Designing a minibinder against a Pseudogulbenkiania HMA domain

The target is an HMA domain-containing protein from Pseudogulbenkiania: MEEVVVKLVGHGGQGDERRVATLLTRVPGVAQAEAGLTGGQVRVLFNPHLLTSASLLAVLNNAGFDAVL

The starting design is an 89-residue minibinder: MKKINYEKIAKRVILKTLGLSTSDDLTVEAISDGDDDDDGFRPREFYINGDVSIVARIPNTDDEDEAEEAIAEAIERAADRLRELFRRR

Modelled complex:
């Protein structure tokens, strides 16, 4: 498993971090996602053989979230 | 069919993992998106003290012990962050 922190841009509020965590956890290869300690950030644990961190950003952008690593 | 109480399990696991002797300072909400899955897993959110959410893929199972093992793994992966939030020694 590999870990990455995703930063949400555009100030969507705290509800967006939780929605992002749930959305990403449905992606094959994501084991879990964590929101809370730092606003606008979601920590994602994933299998790098199944997806890349760039794929995570693409999923978020397709869902309408502006996100950076 | 039996119904697994994910909140109760997660609260018990967090108390054990963090070494807390009482649940007076711990609230846990277990939230499911309601989607079924074809691989036997679904995201479950554990919203802790209104501050931290841990969302993990938990097996769809009738076996409470299997569910607890999966929840414990997820909590253990986040234990250092959870300890920071509680600041308990």

At the site, binder strand 3 pairs with target A31, A33 and A35. The binder's sheet meets the target helix carrying R18, T22, T25 and R26, while binder helix 2 lies over target Q32, E34, R43 and L45. Every structure and outcome here is computed, not measured. Each variant makes substitutions in the best binder so far, the incumbent, and is compared with it.

What happens with S53N in strand 3 and R77E in helix 2?

Result: A large predicted loss. In the incumbent, binder S53 hydrogen-bonds to target R18, and binder R77 rests on target Q32 and L45. The variant cannot be placed reliably on the target, so neither substitution can be singled out.

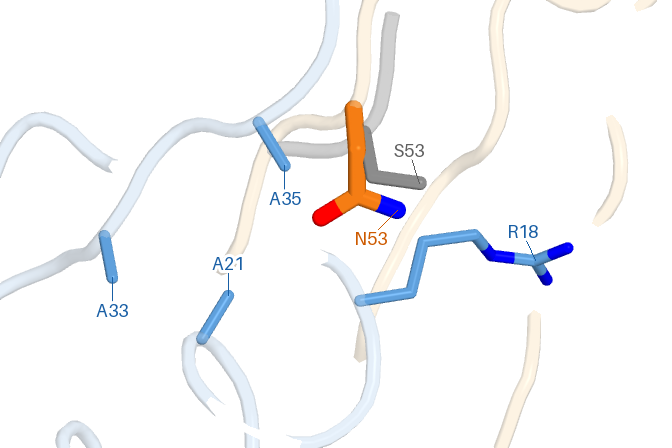
S53N near target R18, A21, A33 and A35, with the variant overlaid on the earlier pose (old side chain gray, new orange, target blue). The close-ups each come from a single predicted structure, whose polar contacts are dashed; the discussion ignores those that don't recur across predictions.

How does A56R in strand 3 fare with R77D?

Result: Predicted affinity is about unchanged, so the incumbent stays. Binder R56 hydrogen-bonds to target Q32, which alanine only grazed, while binder D77 keeps target L45 but leaves Q32. The two may offset each other.

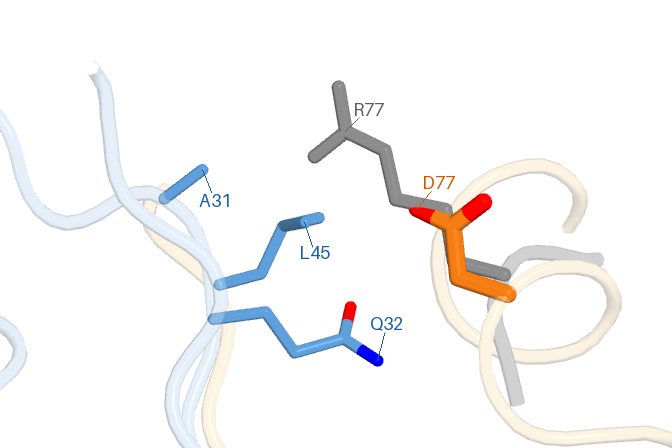
R77D beside target A31, Q32 and L45.

What about I31M in strand 1, I54V in strand 3 and E84N in helix 2?

Result: Predicted affinity falls. Binder residue 31 still brushes target R18, residue 54 still meets target Q32, and residue 84 remains clear. Binder P43 leaves target R26, but binder D51 gains a backbone bond to target L37. These contacts offer no clear explanation.

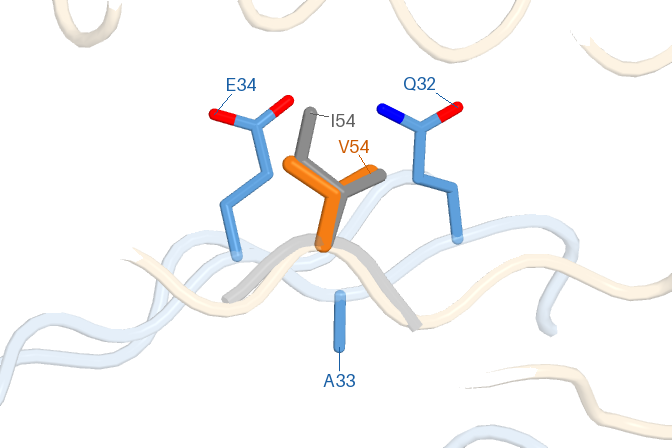
I54V beside target Q32, A33 and E34.

What follows from D51E in strand 3 and R77W?

Result: The predicted effect is positive, and this variant becomes the incumbent. Binder residue 51 hardly reaches the target either way. Binder W77 extends arginine's footprint to target A33, E34 and R43, and hydrogen-bonds to target E3. A broad ring with an NH donor plausibly suits this partly polar sheet, though it is not tested alone.

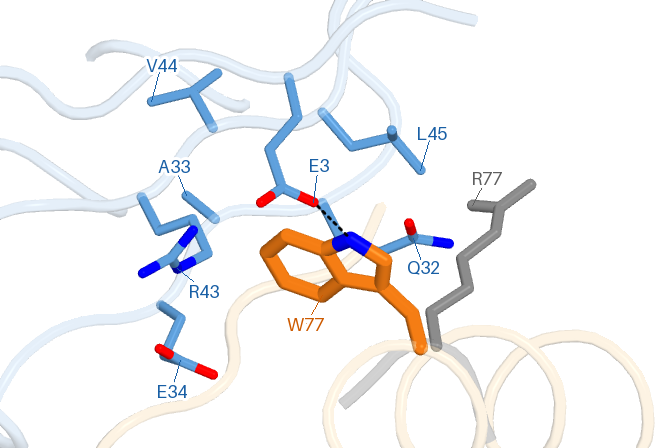
R77W among target E3, Q32, A33, E34, R43, V44 and L45.

What do D33S in strand 1, E45Y in strand 2 and R81E in helix 2 do?

Result: They are predicted to destabilize the complex greatly, and no dependable pose emerges. Binder D33 had touched target T22 and R26, while binder E45 and R81 formed salt bridges with target R18 and E34, respectively. Removing both charge pairs is a plausible cause.

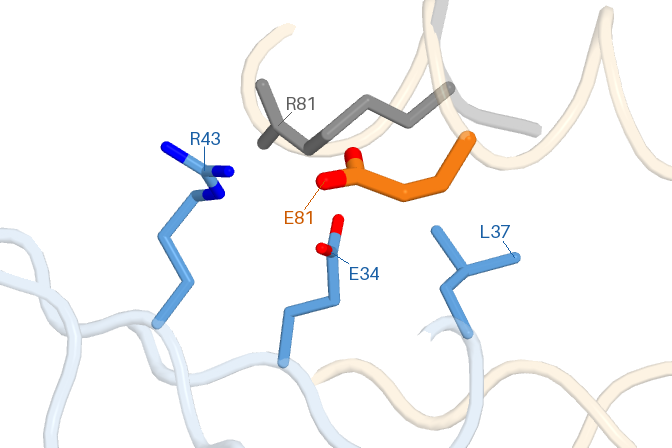
R81E near target E34, L37 and R43, with the variant overlaid on the earlier pose.

How does S53W combine with R81D?

Result: Predicted affinity is lower. Binder W53 lies against target R18 instead of hydrogen-bonding to it, and binder E45 loses its salt bridge there. Binder D81 puts a negative charge beside target E34, probably turning attraction into repulsion. Either substitution could be responsible.

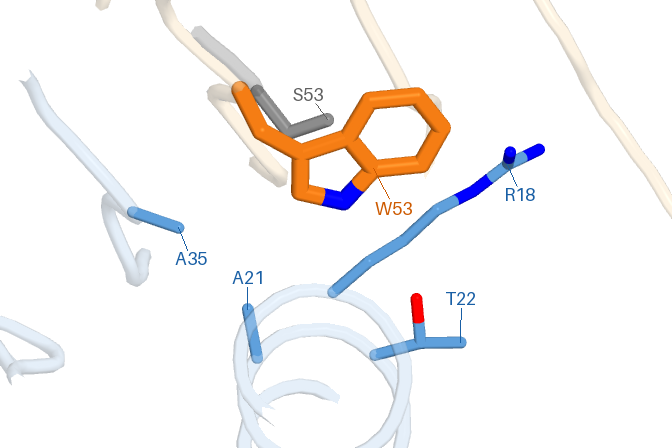
S53W beside target R18, A21, T22 and A35.

What happens with S53F and V55T, both in strand 3?

Result: Predicted affinity falls sharply. Binder F53 presses on target R18 and A21, and the bonds from binder residues 53 and 45 to R18 disappear again. Binder T55 adds hydrogen bonds to target A21 and T25, which may poorly repay burying a hydroxyl where valine sat.

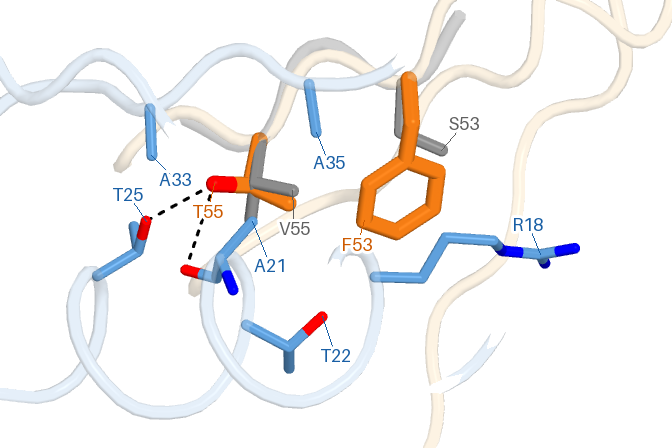
V55T and S53F with target R18, A21, T22, T25, A33 and A35.

And D33E with A78P in helix 2?

Result: The predicted effect is neutral, and neither is kept. Binder E33 retains its backbone hydrogen bond to target R26 but leaves target T22. Proline often strains helices, yet binder P78, only skimming target Q32 and E34, appears tolerated here.

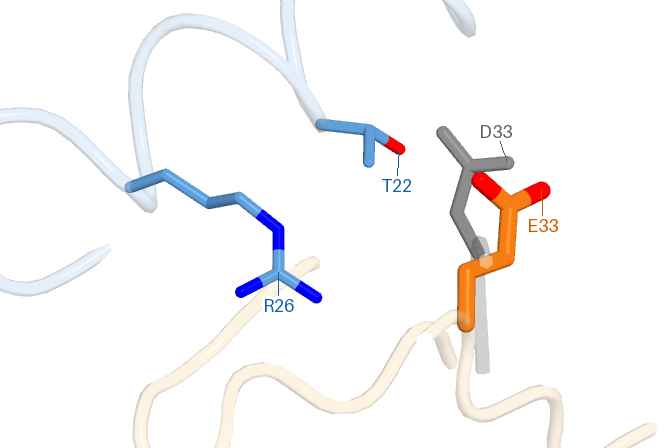
D33E beside target T22 and R26.

What comes of V52L and R57E in strand 3?

Result: The predicted effect is negative. Binder L52 adds target E34 to valine's contact with target L37. Binder E57 loses arginine's bonds to the backbone of target T25 and R26, and the strand pairing with target A31. Carbonyls at a helix end favor positive donors, so glutamate is the likelier culprit.

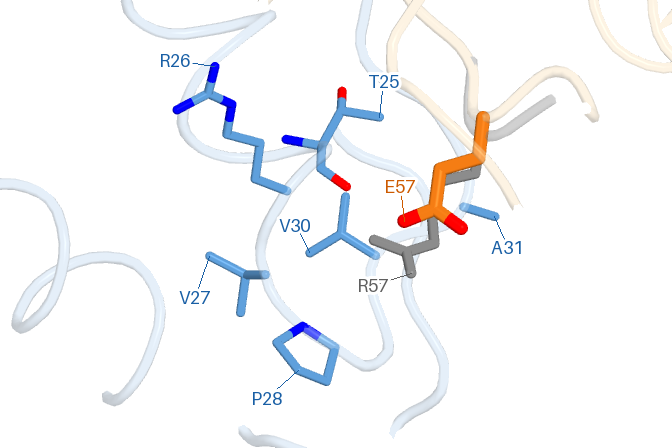
R57E near target T25, R26, V27, P28, V30 and A31.

How do P43V in strand 2 and R57K fare?

Result: Predicted affinity rises, making this the incumbent. Binder V43 covers target T25 and R26 as proline did. Binder K57 keeps the A31 pairing and hydrogen-bonds to the backbone of target T25, V27 and V30. Its compact ammonium group may fit these carbonyls better than arginine, though valine's preference for strands could also help.

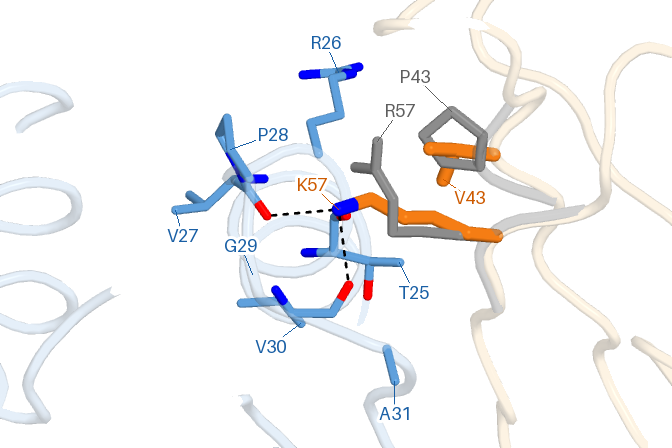
R57K and P43V with target T25, R26, V27, P28, G29, V30 and A31.

What about the loop substitution D38E with V43A?

Result: Predicted affinity barely moves, so the incumbent remains. Binder residue 38 loses a marginal touch on target R26. The smaller binder A43 reaches only target T25, and binder K57 packs less closely, suggesting some slack at this edge.

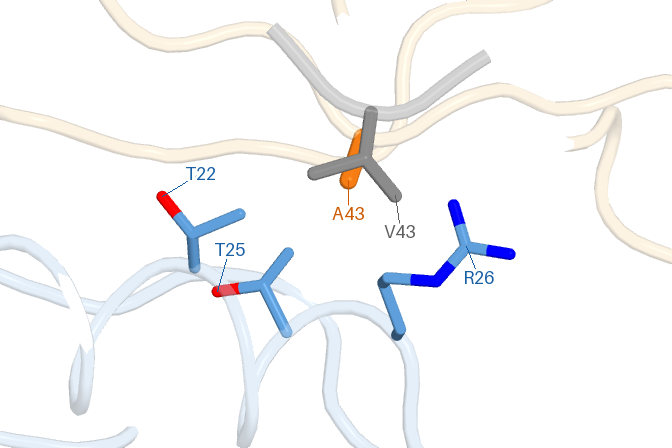
V43A beside target T22, T25 and R26.

What do V52L and the loop substitutions N49L and R89Q bring?

Result: A predicted gain, and all three carry forward. Binder residues 49 and 89 make no lasting target contact before or after. Binder L52 shifts from target L37 to E34, and binder R88 bonds to the L37 backbone, while binder S53 loses its bond to target R18. V52L also appeared in a predicted loss, so credit is uncertain.

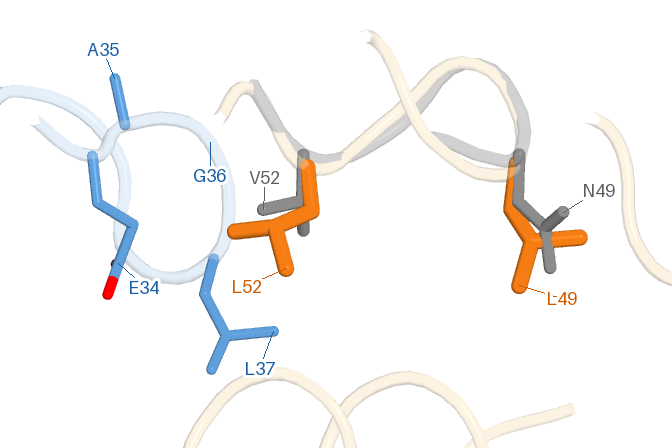
V52L and N49L with target E34, A35, G36 and L37.

What is the effect of Y47F in strand 2, L52I and E84N?

Result: Predicted affinity holds level, and the incumbent is retained. Binder F47 adds target L37 to its R18 contact, and binder I52 stays on target E34. Binder E51 pairs with L37 while helix 2, including N84, lets go of it, perhaps an even trade.

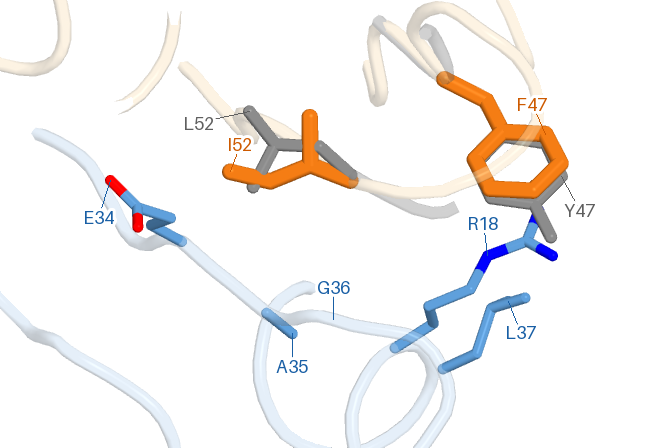
L52I and Y47F with target R18, E34, A35, G36 and L37.

How does Y47V fare with A56T?

Result: No clear predicted gain or loss, so neither is adopted. Binder V47 scarcely reaches target R18, suggesting the ring is dispensable. Binder T56 gains a hydrogen bond to the target A31 backbone as binder K57 loses one.

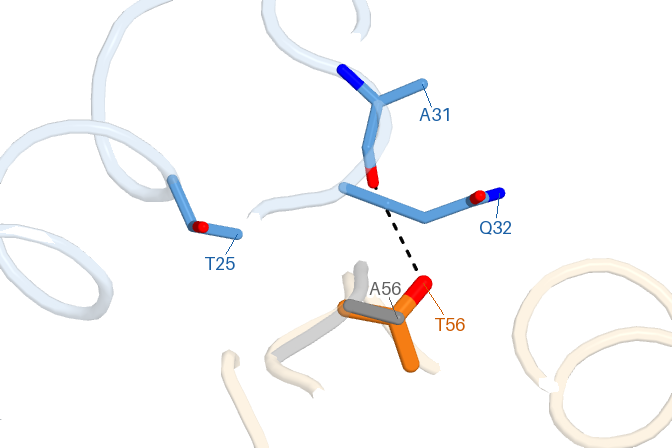
A56T beside target T25, A31 and Q32.

What if A56T comes with L52Y?

Result: Predicted affinity is similar, leaving the incumbent in place. The exchange at target A31 recurs. Binder Y52 hydrogen-bonds to target E34 and reaches target L37, but binder L85 leaves L37 and binder W77 no longer leans on target E3.

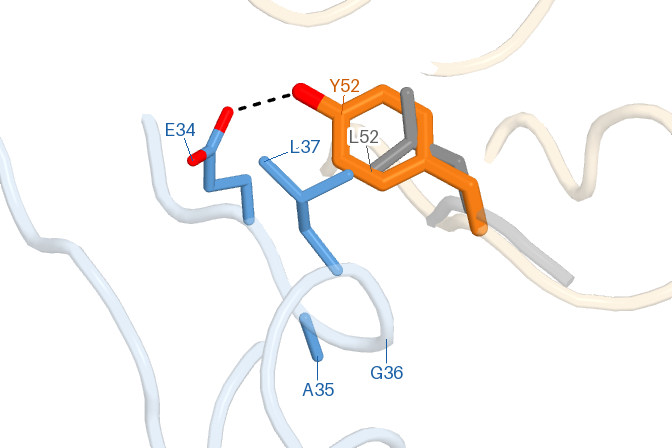
L52Y beside target E34, A35, G36 and L37.

What happens with E51Y, V55F and W77D?

Result: Predicted affinity is far lower. Binder Y51 stays peripheral. Binder F55 spreads from target A21 and T25 onto R18, T22 and A33, possibly crowding the site. Binder D77 retains only target Q32 and L45. Aspartate was tolerated in place of arginine, alongside A56R, so losing the ring seems a likelier cost than adding the charge.

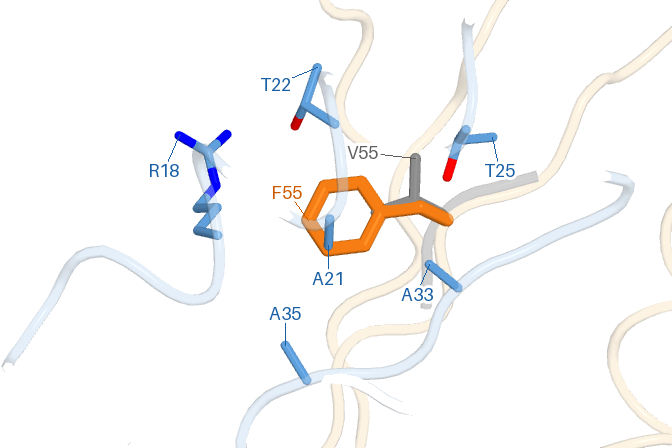
V55F among target R18, A21, T22, T25, A33 and A35.

The best design combines P43V, N49L, D51E, V52L, R57K, R77W and R89Q, with a confidently modelled interface and a large predicted gain over the start: MKKINYEKIAKRVILKTLGLSTSDDLTVEAISDGDDDDDGFRVREFYILGELSIVAKIPNTDDEDEAEEAIAEAIEWAADRLRELFRRQ

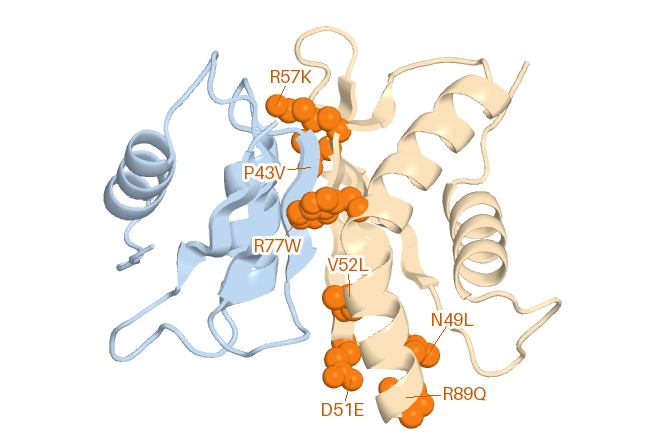
The final complex, target pale blue and binder pale orange, with side chains that differ from the start as orange spheres.

What does this target want? The predictions favor a binder strand paired with target A31, A33 and A35, carrying a small residue at 53, valine at 55 against target A21 and T25, and lysine at 57 for the carbonyls beyond the target helix. They favor tryptophan at binder 77 across the target sheet, and opposite charges between binder E45 and target R18, binder R81 and target E34, and, less certainly, binder D33 and target R26. Binder helix 2 also covers target L37, though that contact appears exchangeable, and binder positions 43, 47, 52 and 56 accept some variety.

The predictions disfavor acids at binder 57 or 81, asparagine or aromatics at 53, threonine or phenylalanine at 55, and giving up W77. Each was tried alongside other substitutions, so these preferences remain inferences.